The target is a UDP-glucose 6-dehydrogenase-like protein from Eumetazoa.

Target sequence: MGPIKDICCLGAGYVGGPSCSVIALKCPDIQVTVADLSQQKIDAWNCDSLPIFEPGLAEVVKECRGRNLWFTTDINSAIKKADLIFICVNTPTKTFGLGKVS

Starting minibinder: NEKILIGVLKLENKKSKKEIPIYIEFFEGPLGDGRVTAKLYFKDANGNDMVLIVIMTEEAAEELKKNRKRFFQ

Predicted structure:
């Protein structure tokens, strides 16, 4: 059995970005890629000023980004490599800020 | 289809700690490419139930069942 080595998160919003950043912090041997179609969101996550303010988040991203946390618009490559894919696309508030709720 | 506790996500900053139990329910698979689909259940910051769709390899699914705390300690 091979371990989980690559995680892809589809959606760089309020859930995907912070959640996957924490996964990267807690699991340094796993490569975590947050992929989103919006180059604007991805650029913001790759800047010093994050698109989302949460206490402690900037420290987590600073530690992990470039190590085992990556933000990209290259969704196809991220999906192809991934052992585990989170679907974290943004939805209307009735779905509570995550992607699809079935 | 049974919900399985796979871990507790510990969110902490300088002022607070928050623990979010995370459950998974496998409901579809394998797909044409060999991946399986599951629902991930947890609560958001307001206490509302959240469902997230997750797609993974069969190997990853077995690892989650065996090592469920690995990702969320």
């Amino acid at each position: 059995m091979g371990p989980i080595k690559d995680i892809c998160c589809l959606g760089a919003g309020y859930v995907g970005g912070p959640s996957c950043s924490v996964i990267a912090l807690k699991c340094p041997d796993i490569q975590v890629t947050v992929a989103d179609l919006s180059q604007q969101k991805i650029d913001a996550w790759n800047c010093d000023s994050l698109p989302i303010f949460e206490p402690g988040l900037a420290e987590v991203v600073k530690e992990c980004r470039g190590r085992n946390l990556w933000f990209t618009t290259d969704i196809n490559s991220a999906i192809k490599k991934a052992d585990l894919i989170f679907i974290c696309v943004n939805t209307p508030t009735k779905t509570f800020g995550l992607g699809k709720v079935s | 289809n049974e919900k399985i506790l796979i871990g507790v996500l510990k969110l902490e900053n300088k002022k607070s700690k928050k623990e979010i139990p995370i459950y998974i329910e496998f409901f579809e698979g394998p797909l044409g490419d060999g991946r399986v689909t599951a629902k991930l259940y947890f609560k958001d910051a307001n206490g509302n139930d959240m469902v997230l769709i997750v797609i993974m390899t069969e190997e990853a699914a077995e690892e989650l069942k065996k090592n469920r705390k690995r990702f969320f300690q």

Every structure and outcome here is a computer prediction, and none has been checked by experiment.

What happens if the binder takes N13->I, D49->V and M56->R? N13 and D49 only graze the target, while M56, on strand 4, rests against the target's L84. The design ranks lower than the start, which remains the current lead. No reliable arrangement of the complex emerges. A charge beside leucine may be costly, though any of the changes could be responsible.

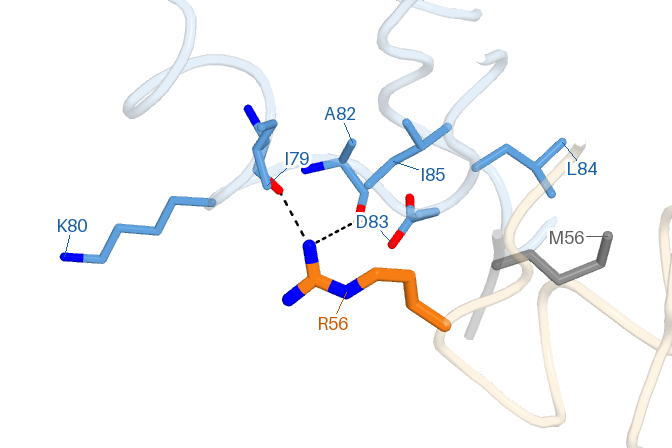
M56->R near the target's D83, L84 and I85, with the old side chain gray, the new one orange and target residues blue. Throughout, dashed lines are the polar contacts of just the one model drawn; the text counts only contacts that most of the models share.

How about L40->F and V54->Y, on neighboring binder strands that both meet the target's F86? Predicted binding is weaker, and the complex cannot be placed with confidence. Two aromatic rings may overcrowd a spot that suits smaller side chains.

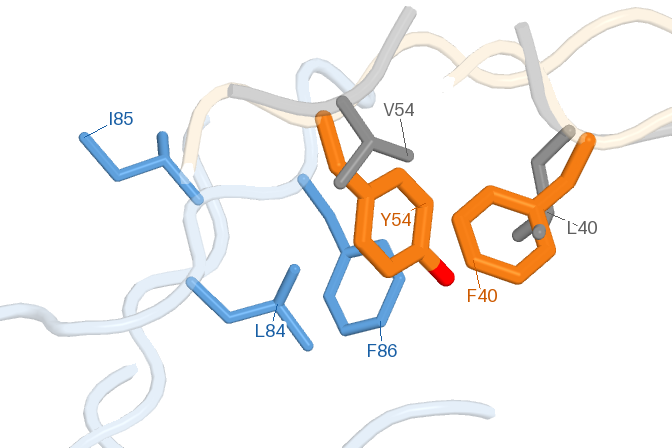
L40->F and V54->Y, overlaid on the earlier pose beside the target's L84, I85 and F86.

What do N13->Y and E63->D do? N13 skims the target's G56, and E63, in the binder's helix, lies against the target's P3. The ranking is about level, so the start stays. The binder shifts, the shorter D63 still reaches P3, and Y13 finds no lasting partner.

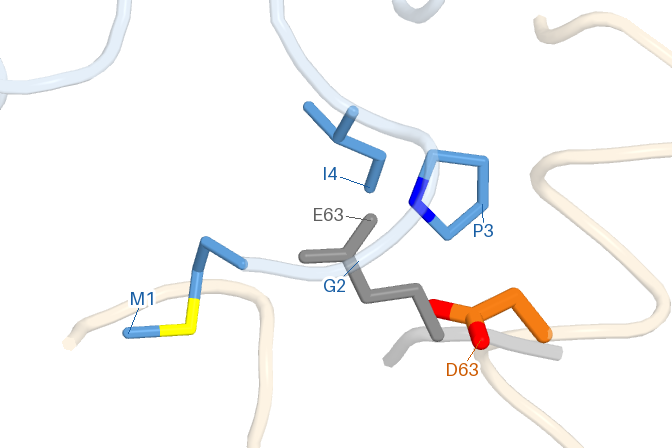
E63->D beside the target's G2, P3 and I4.

What follows from L9->F, V54->I and F71->I? L9 brushes the target's V22, V54 meets its F86, and the loop residue F71 meets its I4. This design comes out ahead in the prediction and becomes the current lead. In a shifted pose, I54 keeps F86, F9 has no firm contact, and I71 reaches the target's I4, I7 and I23. A branched side chain may fit that hydrophobic cluster better than a flat ring, but the credit cannot be divided.

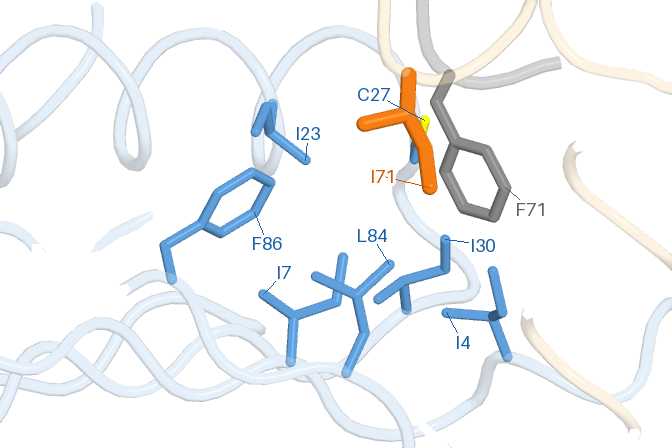
F71->I among the target's I4, I7 and I23.

Do K15->E and L52->I matter? K15 sits in a loop without a regular partner, and L52, on strand 4, touches the target's C88. Predicted binding is stronger, and both changes carry forward. The pose adjusts, I52 keeps C88, E15 stays free, and the binder's I54 adds the target's L84. Isoleucine favors strands and may steady this one.

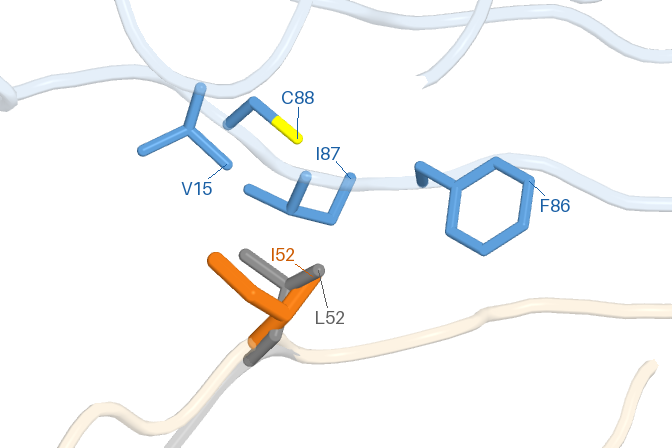
L52->I near the target's F86, I87 and C88.

What of I54->V, M56->I and E63->Q? I54 covers the target's L84 and F86, M56 its L84, and E63 its G2, P3 and I4. The design falls far behind in the prediction. V54 keeps its partners and I56 adds I4, but Q63 retains only P3. As the binder moves, its A60 and L64 also lose I4, so a loosened helix may explain the drop.

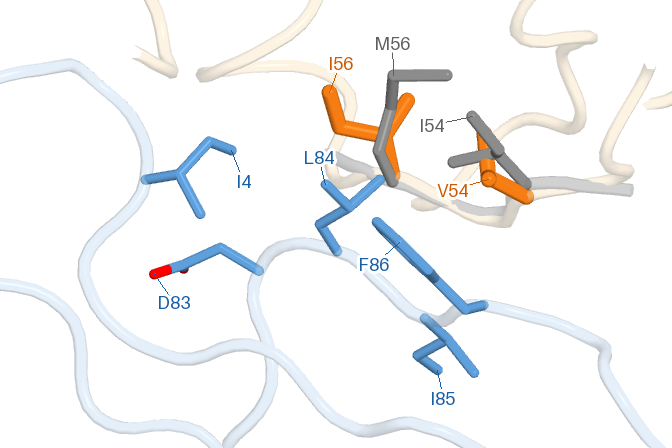
I54->V and M56->I beside the target's I4, L84 and F86.

How do D44->Y and I52->F fare? D44, on strand 3, grazes the target's G97 and L98, and I52 touches its C88. They rank much lower. Y44 holds nothing, while F52 reaches the target's V15, F86 and C88. The pose shifts, and the binder's R70 loses its salt bridge to the target's D29. The ring may win local contacts by displacing distant ones.

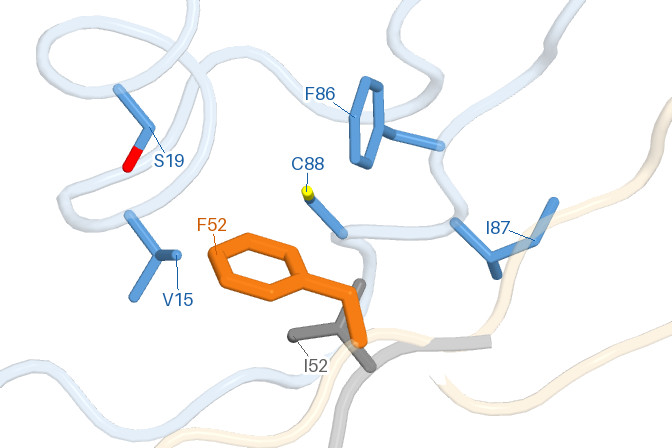
I52->F near the target's V15, F86 and C88.

What does N13->F do alone, at a strand 1 position that now has no consistent contact? It ranks higher and becomes the current lead. F13 nestles among the target's V22, E54, G56, L57 and V60, and the new pose brings the binder's F9 against the target's S19, V22 and I23. The ring probably buries a largely hydrophobic patch. Tyrosine did not settle there, perhaps because of its hydroxyl or the different surrounding sequence.

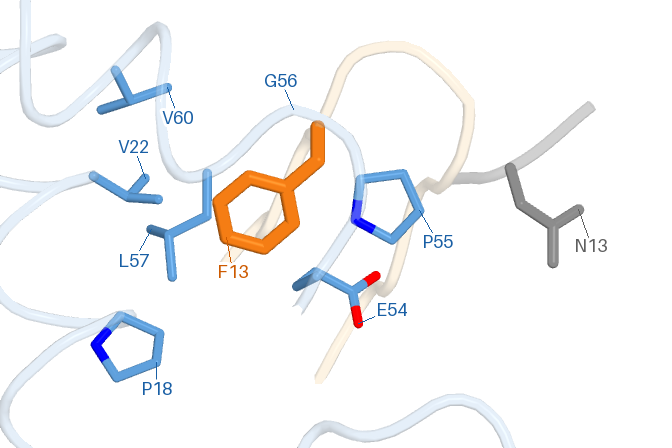
N13->F among the target's V22, E54, L57 and V60, with the old binder overlaid on the new pose.

And F13->Q with R70->K? F13 fills that patch, while R70 pairs with the target's D29 and leans on its I30. Predicted binding is far weaker, with no dependable pose. Glutamine gives up the hydrophobic ring, and lysine keeps the charge but lacks arginine's broad hydrogen-bonding group. Either loss could matter.

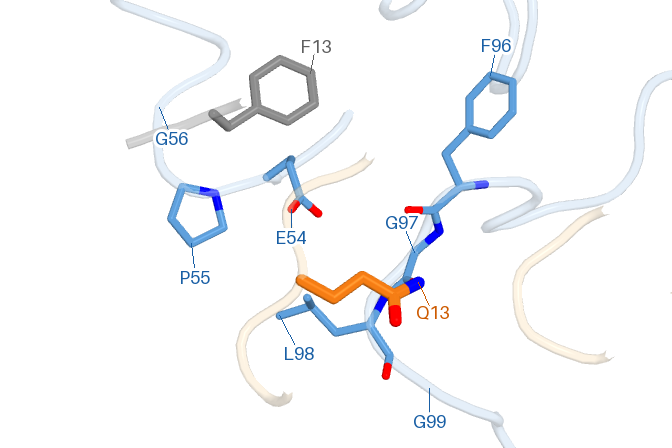
F13->Q, overlaid on the earlier pose near the target's E54, P55 and G56.

Where do L11->A and R35->V lead? L11, on strand 1, touches the target's V22 and F96, and the loop residue R35 hydrogen-bonds to the target backbone at I79, K80 and A82. The design ranks far lower. A11 keeps only F96, and V35 lets go entirely. Alanine is probably too short to reach V22, and valine's side chain cannot donate hydrogen bonds.

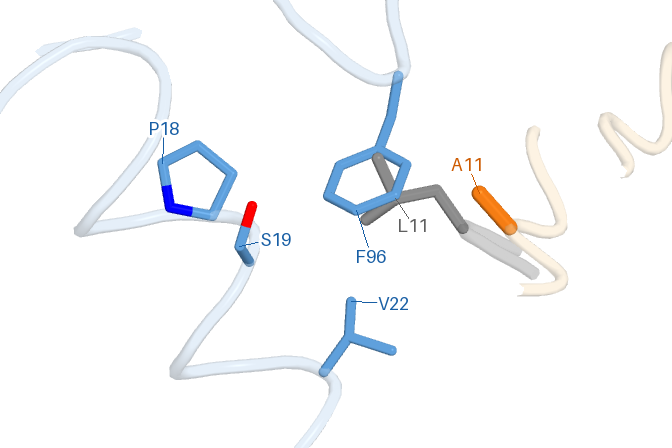
L11->A near the target's V22 and F96.

What comes of N46->K, I53->P and I71->L? N46 skims the target's G99 and K100, I53 pairs backbone to backbone with its I87, and I71 sits among its I4, I7 and I23. The result is well behind in the prediction. K46 meets the target's F96 and G97, and P53 keeps the I87 bond, but L71 leaves its cluster. That loss is a plausible cause, suggesting that shape matters even between isomers.

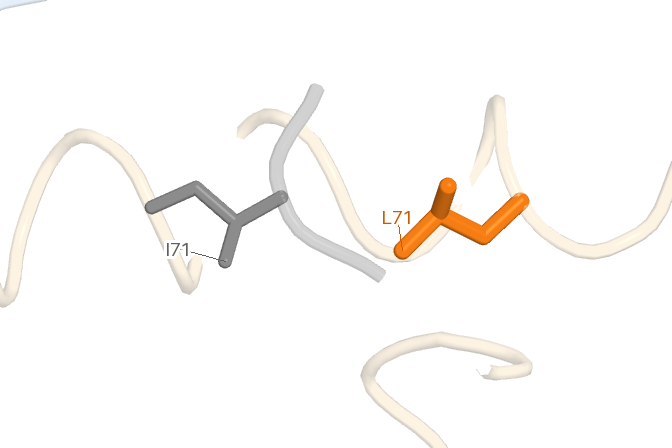
I71->L, with the old binder overlaid on the new pose and no target residue close enough to draw.

What about L5->F and N48->E, at strand positions with no stable hold on the target? The design comes out ahead in the prediction and takes over as the current lead. Neither new side chain engages the target, although the binder's M50 gains the target's T91 and I52 regains its C88. The effect may be indirect, as the contacts offer no clear explanation.

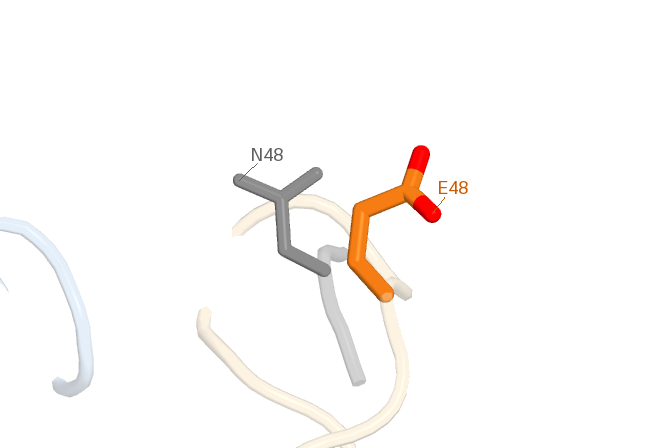
N48->E, with no target residue close enough to draw.

What is the effect of S16->L, A45->Q and R70->P? S16, on strand 2, brushes the target's E54 and L98. A45 bonds to the backbone of the target's T95 and touches its F96, and R70 holds its D29 and I30. Predicted binding is much weaker, and no trustworthy complex forms. Proline cannot make the salt bridge, but the other changes may contribute too.

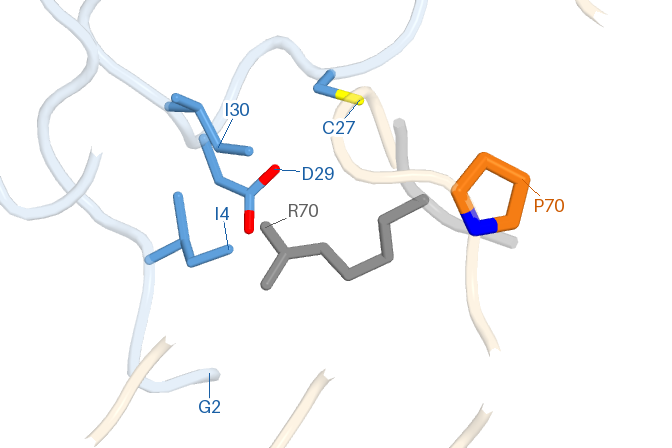
R70->P, overlaid on the earlier pose near the target's D29 and I30.

How does the binder take F42->Y and N46->K? F42, on strand 3, lies against the target's T95 and F96, while N46 is now unengaged. The design ranks lower. K46 stays free, Y42 only grazes the target's V15 and F96, and the binder's A45 loses its backbone bond to T95. The added hydroxyl may rearrange the fit against this target loop.

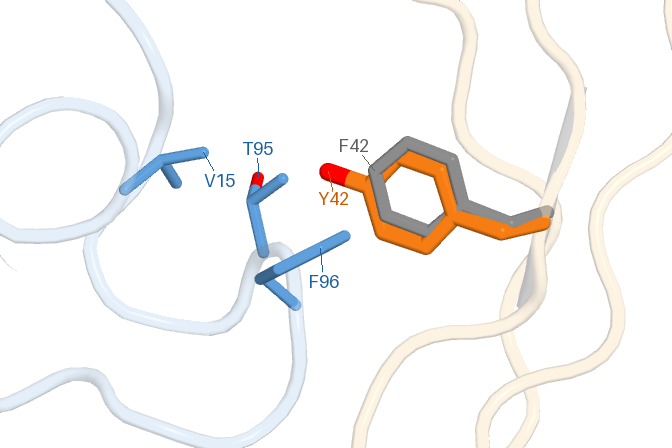
F42->Y near the target's V15, T95 and F96.

What happens with A45->E and E59->D? A45 holds the target's T95 and F96, and E59, in the helix, touches its P3. This pair comes out behind in the prediction. D59 keeps P3, but E45 detaches, and the binder's K14 and E15 lose the target's P55. A negative charge may sit poorly beside F96.

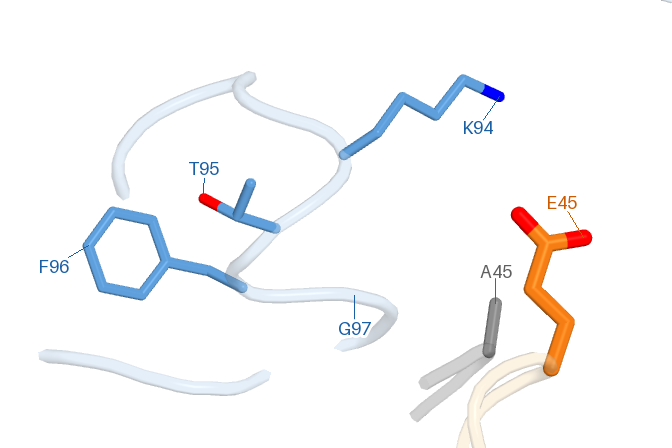
A45->E beside the target's K94, T95 and F96.

What if F42->Y, A45->Q and I53->P come together? F42 and A45 both meet the target's T95 and F96, and I53 pairs with its I87. The prediction is essentially unchanged, and the current lead stays. Y42 hydrogen-bonds to the target's L98 backbone, Q45 to its T95, and P53 still holds I87. The new bonds may offset lost contacts with the target's P55. Each change appeared earlier in a lower-ranking design, so its company matters.

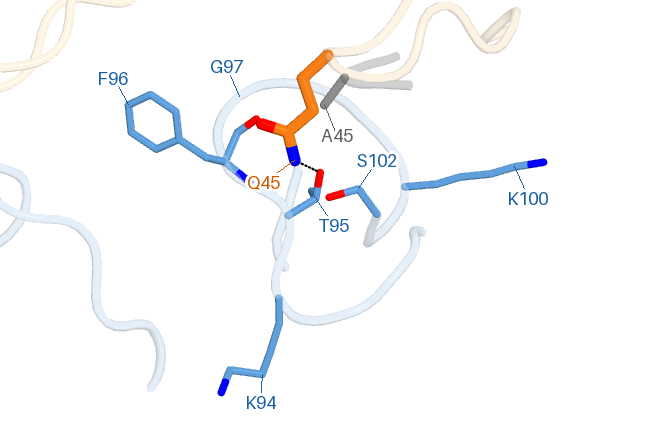
A45->Q near the target's T95, F96 and G97.

What does S16->L do by itself, given that the serine only brushes the target's E54 and L98? It ranks far lower. L16 merely skims the target's P55, while the binder's L11 loses the target's F96 and F13 loses its E54 and L98. The bulkier side chain probably disturbs the neighboring strand, so even a lightly touching residue can matter.

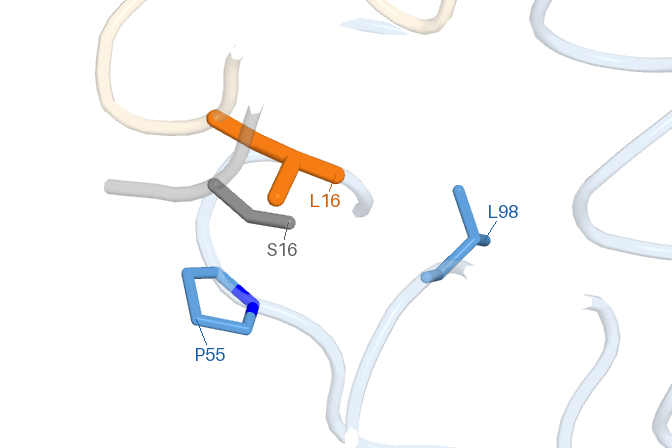
S16->L near the target's P55 and L98, with the old binder overlaid on the new pose.

The best design overall carries L5->F, L9->F, N13->F, K15->E, N48->E, L52->I, V54->I and F71->I. It ranks far higher than the start, with a confidently predicted interface.

Final sequence: NEKIFIGVFKLEFKESKKEIPIYIEFFEGPLGDGRVTAKLYFKDANGEDMVIIIIMTEEAAEELKKNRKRIFQ

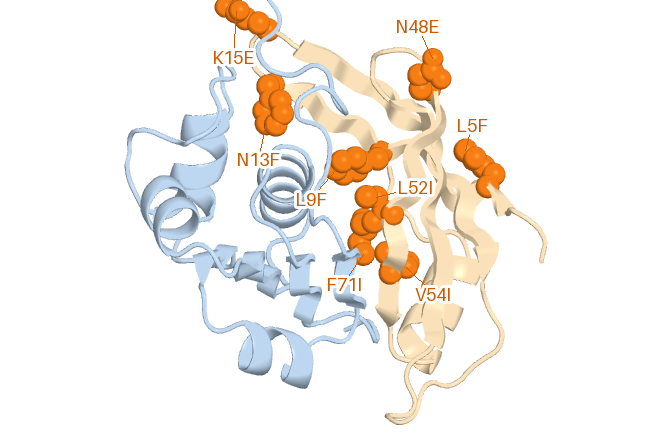
The final complex, with the target pale blue, the binder pale orange and side chains that differ from the start as orange spheres.

So what does this target want? The predictions favor a binder strand whose I53, I55 and T57 pair with the target backbone at I87, I85 and D83. Around it, they favor aliphatic side chains at binder positions 40, 52 and 54, and methionine at 56, covering the target's L84, F86 and C88.

The target's helical patch around V22 suits the binder's F9, L11 and especially F13. Its I4 is covered by the binder's helix and by I71, which also reaches the target's I23. Arginines at binder positions 35 and 70 supply polar anchors, to the target's I79, K80 and A82 backbone and to its D29. The binder's F42 and A45 hold the target's T95 and F96, though polar replacements can break even.

The clearest thing to avoid is leucine in place of the binder's small S16. With less certainty, since these changes came in groups, the predictions also disfavor rings at binder positions 40, 52 and 54, charges at 45 and 56, and giving up L11, F13, I71 or either arginine.